Mutational analysis of a nanobody directed against a bacterial nucleotidyltransferase domain protein

The target was a bacterial nucleotidyltransferase domain-containing protein, represented by a sequence that may cover only one domain: MTAPVKQIDIKPEELQAVRKILEKHVPEFDVCAFGSRVQWKASRTSDLDLVVMTDKPLSLLQLIDLKEDFSNSDLSFKVDLVDWGATSENFKKIIEKQAVLIHKGNSK

The binding site combined a largely hydrophobic helical surface with neighbouring loops and strands bearing acidic side chains. The starting binder was a nanobody (VHH) of 113 residues: DVQLQASGGGSVQAGGSLRLSCVASQNLSIRFFLGWYRQVPGSQRERVALINPVQKDYAGSVEGRFTISRDNAKNSIYLQMNNLKPEDSAVYYCRALRTREYWGQGTQVTVSS

Predicted structure:
Amino acid sequence: MTAPVKQIDIKPEELQAVRKILEKHVPEFDVCAFGSRVQWKASRTSDLDLVVMTDKPLSLLQLIDLKEDFSNSDLSFKVDLVDWGATSENFKKIIEKQAVLIHKGNSK
Amino acid sequence: DVQLQASGGGSVQAGGSLRLSCVASQNLSIRFFLGWYRQVPGSQRERVALINPVQKDYAGSVEGRFTISRDNAKNSIYLQMNNLKPEDSAVYYCRALRTREYWGQGTQVTVSS
């Protein structure tokens, strides 16, 4: 039995807005969604859980600037950001089982 | 909602030390970005120190003198402030940021010559 094609439970225009913010702050990194919006358990106001797929942790300033742009956006939901490089191995395993790529990073 | 209670401010002579504390009303998961900011009347609030599970970051003016730390069991963050200078006088605010930001009420630090 093949796994279903993963989709993200947000409107197309919301996904474009999310991608625009990601391209502004972390253009070089893959970003995945996980959590209720990819598990089909979300309500209208559920958070969007994102993970920036880093090898080394992002600088605190870079990550805070990204969080602030999401916080100040007009999205109907809040965005909860995780830095892969600063995440425990147990949580990484949870994310890997459900991750959906929403932003493809540019190589250096 | 997260409530933050800042404390530990006071008056001290230059060269002295203070330790600020900020207690959260609930467990602050590793997803929160935590920090201390300060504000002098008439100026914008400025970043002093930030912490996450793997990194700390300091404003240049306090690096080497201040240390931010976190105690998950007590839902607290701290700012150890050593070798205080008159220009460190300000109201110090703790901040917790995840999907939205939360601020403590501030604690006054006054450093006299």

All structures and binding outcomes described here were predicted computationally, and none was measured in an assay. Residues are numbered sequentially along each chain, not by an antibody scheme.

In the starting model, binder residues F33, L50, N52 and L97 covered the helical patch formed by target L60, L63, I64 and K67. Binder R31, R95 and R98 formed salt bridges with acidic target residues. Each variant was compared with the parent sequence, meaning the best design at that point.

The first mutation, P53S, replaced a CDR2 proline that had no stable contact with the target. One would expect this variant to bind about as tightly as the parent sequence. The serine made no stable contact either, and the mutation was not kept.

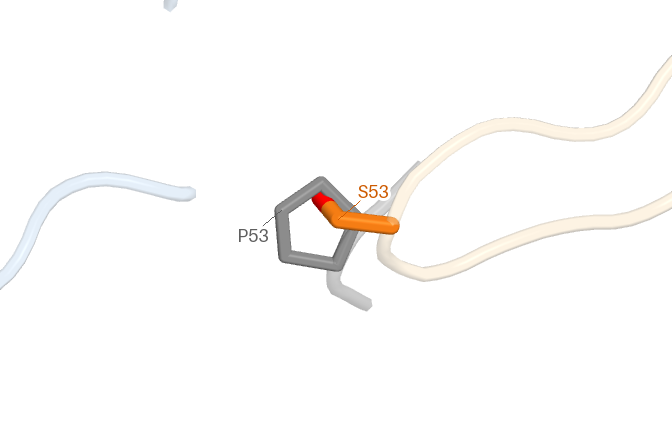
The P53S mutation, with the old side chain in gray and the new in orange; target residues, blue in the close-ups, are too distant to appear here. Dashes in these pictures mark polar contacts in a single prediction; the text counts only contacts that most of the models share.

D57T altered a CDR2 aspartate lying against target L60. With this mutation, engagement of the target was predicted to be preserved. The threonine still touched L60, and binder R47 gained salt bridges to target D65 and E68. These brought no evident benefit, and D57 was retained.

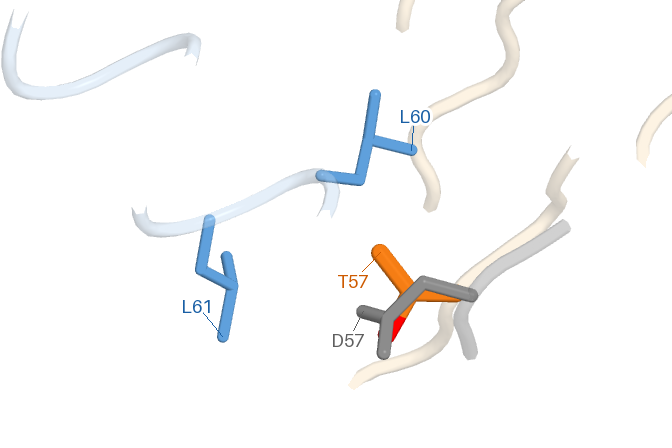
The D57T mutation with target L60 and L61.

R31W replaced the CDR1 arginine that formed salt bridges with target D49 and D80 and rested against D80 and F91. Predicted engagement waned sharply. The variant could not be placed reliably on the target, so its contacts were unknown. A bulky, neutral indole presumably could not substitute for a positive charge between two carboxylates, and the arginine stayed.

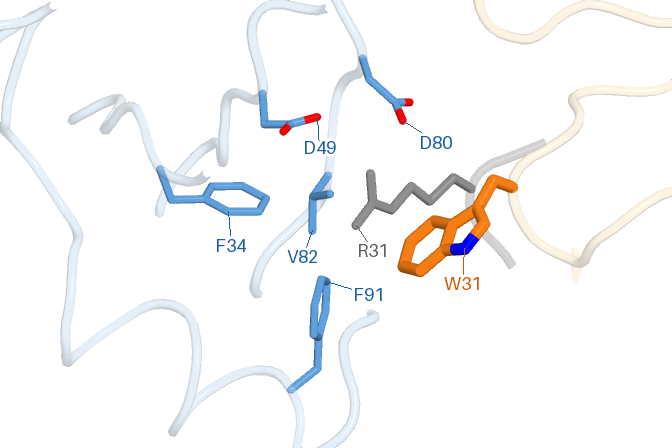
The R31W mutation with target F34, D49, D80, V82 and F91.

In CDR3, R98N changed an arginine that lay against target D80 and paired with its charge. The change seemed to hurt predicted binding and was discarded. No dependable arrangement of the complex emerged, but the short, neutral asparagine could not have preserved the salt bridge.

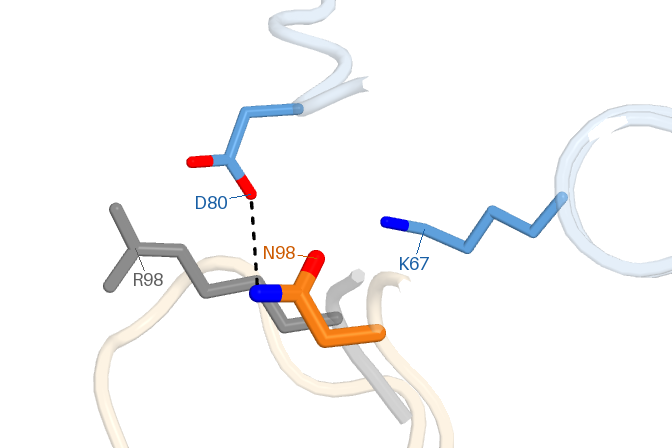
The R98N mutation with target K67 and D80.

R98Y exchanged the same partner of target D80 for tyrosine. Introducing it decreased the predicted affinity, and the position of the binder was again uncertain. A larger polar side chain apparently did not make up for the missing charge, so the parent sequence stood.

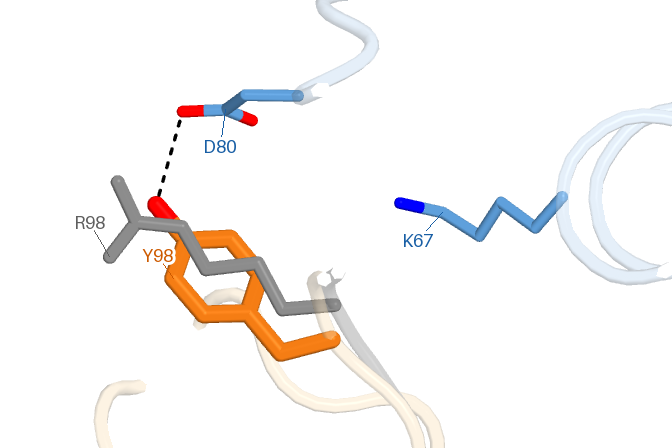
The R98Y mutation with target K67 and D80.

F33L altered the CDR1 phenylalanine that contacted target L60, L63, I64 and K67. One would expect this variant to bind far more tightly than the parent sequence, and it became the new parent. The leucine touched only I64 and K67, so the extent of contact did not explain the gain. A smaller, more flexible hydrophobic group may have fitted the helix more comfortably than the rigid ring.

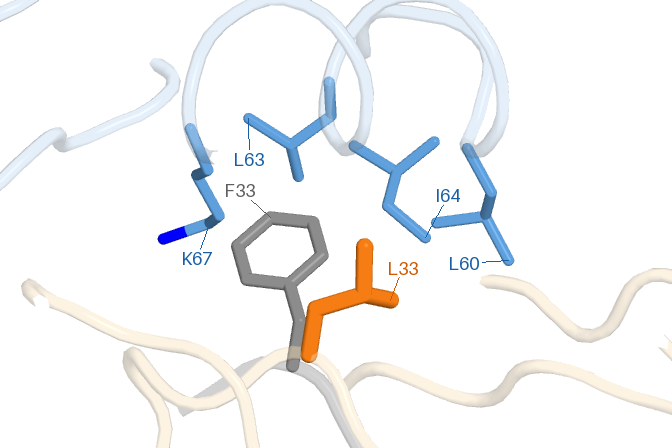
The F33L mutation with target L60, L63, I64 and K67.

R98Y was then made in the L33 background, where the arginine still formed its salt bridge with target D80. Engagement was predicted to be impaired, and R98 was kept. The tyrosine lay against D80 and hydrogen-bonded to it, while binder R31 lost its salt bridge to target D49. This suggested that a neutral hydrogen bond was a poor replacement for the ion pair, and that the two arginines might support one another.

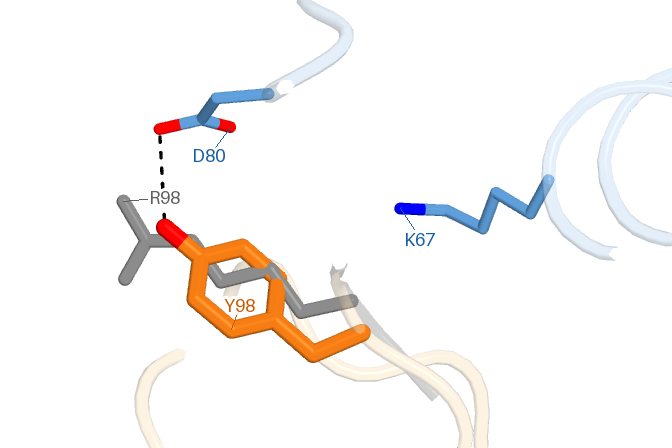
The R98Y mutation in the L33 background, with target K67 and D80.

N52Y replaced a CDR2 asparagine whose only contact was target L60. Modelled engagement intensified, and the mutation joined F33L in the parent sequence. The tyrosine reached target L60, L63, D83 and A86 and hydrogen-bonded to the backbone of D83, while binder L33 gained contact with L63. There were apparent costs: binder R31 lost a backbone hydrogen bond to target K67, binder V54 left target P57 and A86, and binder R100 and E101 approached the like charges of target K78 and E68, respectively. The ring's ability to span helix and strand probably outweighed them.

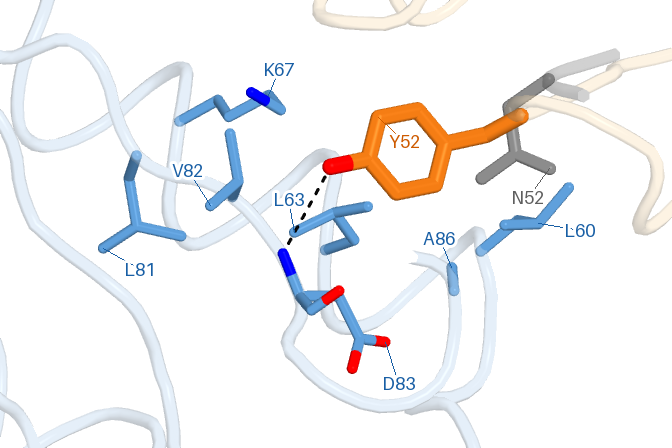
The N52Y mutation with target L60, L63, K67, L81, V82, D83 and A86.

P53S was revisited with the proline now resting on target A86. The change seemed to do little to predicted binding and was not adopted. The serine hydrogen-bonded to the backbone of A86. Binder Q55 and T99 gained contacts with target P57 and V79, respectively, whereas binder R31 lost its packing against target D80. These shifts may have offset one another.

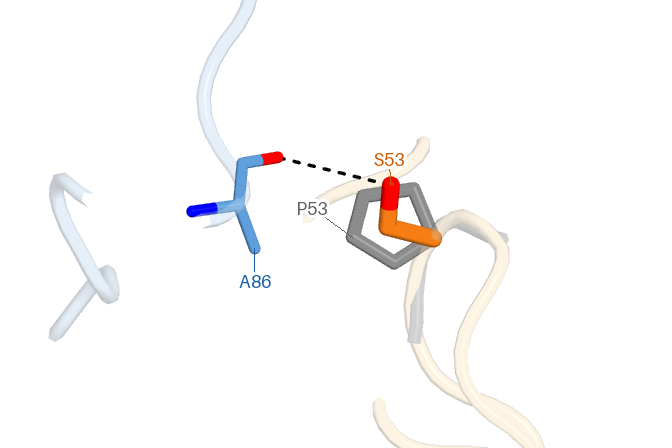
The P53S mutation with target A86.

I30F changed a CDR1 isoleucine that had no persistent contact with the target. Introducing it increased the predicted affinity, and it was carried forward with L33 and Y52. The new ring met target F91, which suggested that aromatic packing had extended the interface beside binder R31.

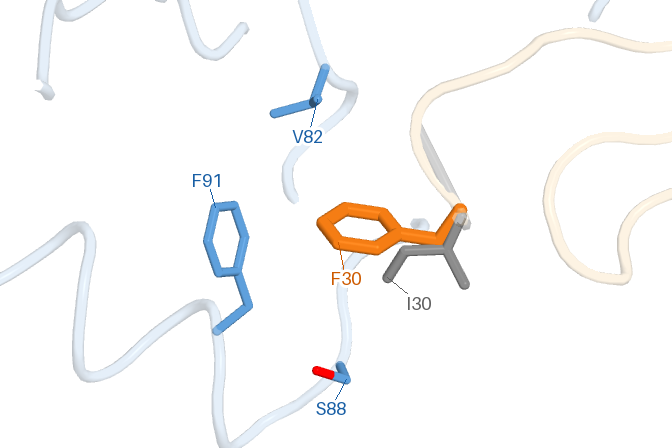
The I30F mutation with target V82, S88 and F91.

V54G removed a CDR2 side chain that no longer touched the target consistently. One would expect this variant to bind about as tightly as the parent sequence, which was retained. The glycine also made no stable contact, although binder Q55 gained one with target P57. The valine therefore appeared dispensable in this background.

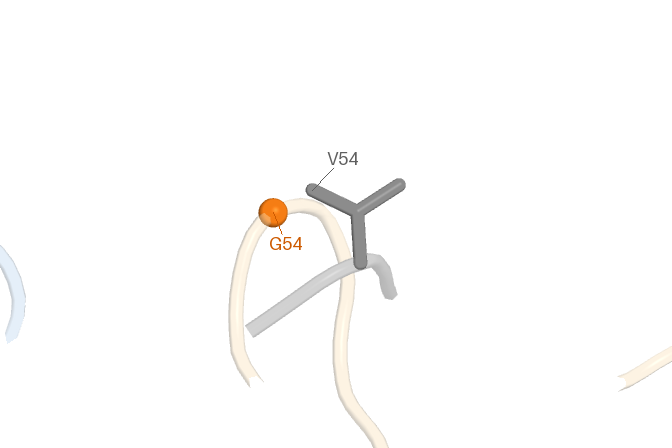
The V54G mutation, with no target residue near enough to be drawn.

P53S was next introduced into the F30 background, where the proline still lay against target A86. Engagement was predicted to be preserved, and the proline stayed. The serine both touched A86 and hydrogen-bonded to its backbone. An added hydrogen bond may yield little when it merely replaces bonds to water.

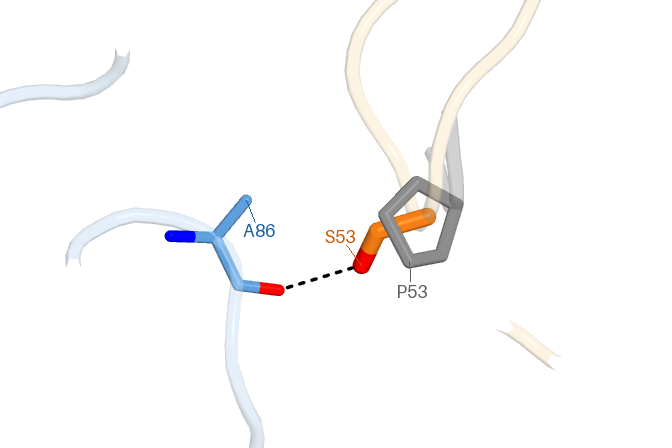
The P53S mutation in the F30 background, with target A86.

S29N altered a CDR1 serine with no stable target contact. Predicted engagement waned, and the mutation was rejected. The asparagine had no stable contact either, while binder V54 and Q55 gained contacts with target A86 and P57, respectively. These contacts did not account for the loss, though an effect on the shape of CDR1 was possible.

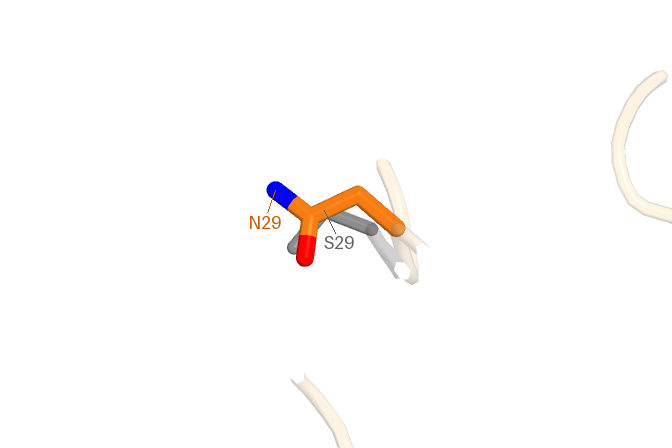
The S29N mutation, with no target residue close enough to show.

Y52A removed the ring that touched target L60, L63, D83 and A86 and hydrogen-bonded to the D83 backbone. The change seemed to hurt predicted binding, so Y52 remained. The alanine reached only L60, and binder L33 shifted from target L63 to L60. Binder R31 recovered its backbone hydrogen bond to target K67, and binder V54 its contact with target P57, but these evidently did not compensate. Like asparagine, alanine was probably too short to reach the strand.

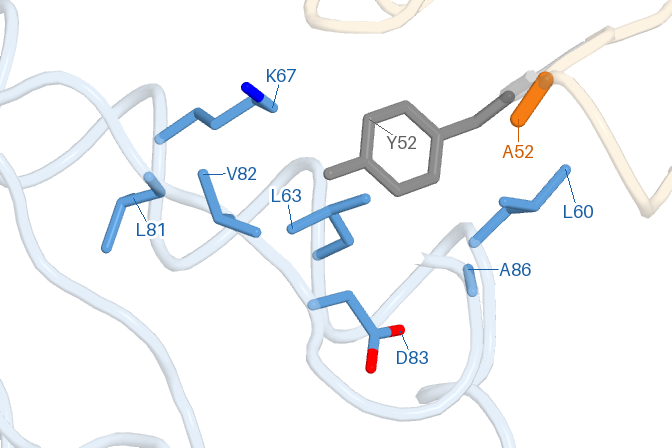
The Y52A mutation with target L60, L63, K67, L81, V82, D83 and A86.

E101G replaced the CDR3 glutamate that sat near the like charge of target E68. Introducing it left the predicted affinity essentially unchanged, and it was not kept. The glycine had no stable target contact. Either the repulsion was weak, or its relief was balanced by greater loop flexibility.

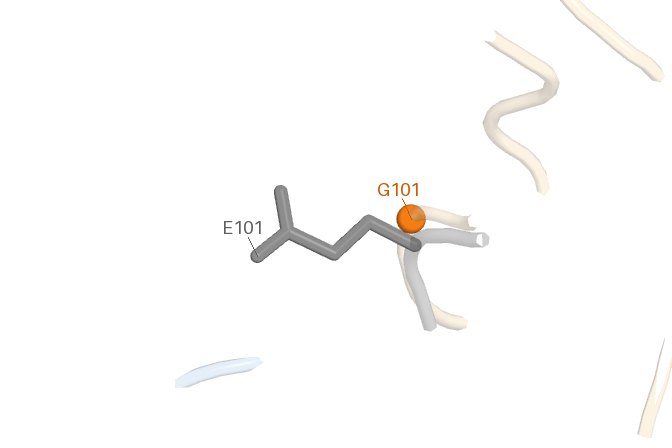
The E101G mutation, with no target residue near enough to appear.

L50I altered the CDR2 leucine lying against target L60 and I64. One would expect this variant to bind about as tightly as the parent sequence, and the leucine was retained. The isoleucine kept both contacts, although binder Q55 lost its hydrogen bond to the backbone of target L58. The patch appeared to accept either isomer.

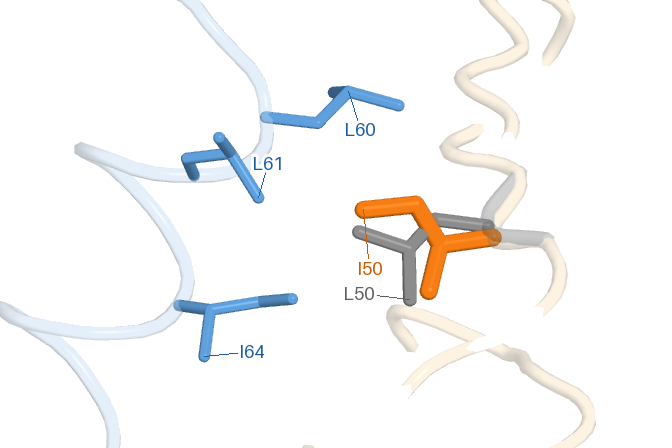
The L50I mutation with target L60, L61 and I64.

The best design overall carried I30F, F33L and N52Y. It was predicted to bind far better than the starting nanobody, and its interface was modelled with confidence. Its sequence was: DVQLQASGGGSVQAGGSLRLSCVASQNLSFRFLLGWYRQVPGSQRERVALIYPVQKDYAGSVEGRFTISRDNAKNSIYLQMNNLKPEDSAVYYCRALRTREYWGQGTQVTVSS

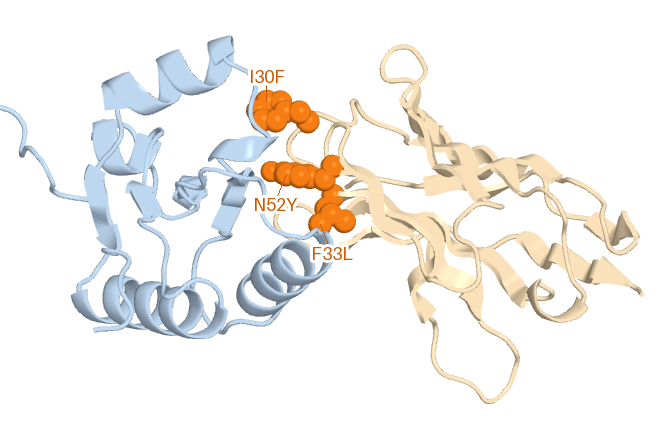
The final complex, with the target in pale blue, the binder in pale orange and the side chains introduced by I30F, F33L and N52Y as orange spheres.

Taken together, the predictions favoured a binder that met the target's acidic strands with positive charge and its helical patch with well-fitted hydrophobic groups. Arginine was preferred at binder position 31, facing target D49 and D80, and at position 98, facing D80. Leucine was much preferred to phenylalanine at binder position 33, against the helix. Aromatic residues were favoured where they reached new surface: tyrosine at position 52, spanning target L60 to D83, and phenylalanine at position 30, against target F91. Binder position 50 accepted leucine or isoleucine, and the substitutions tried at 53, 54, 57 and 101 made little difference. The predictions argued against neutral replacements for R31 or R98, a short side chain at 52 and asparagine at 29, and gave no assurance that an extra hydrogen bond or salt bridge would by itself improve binding.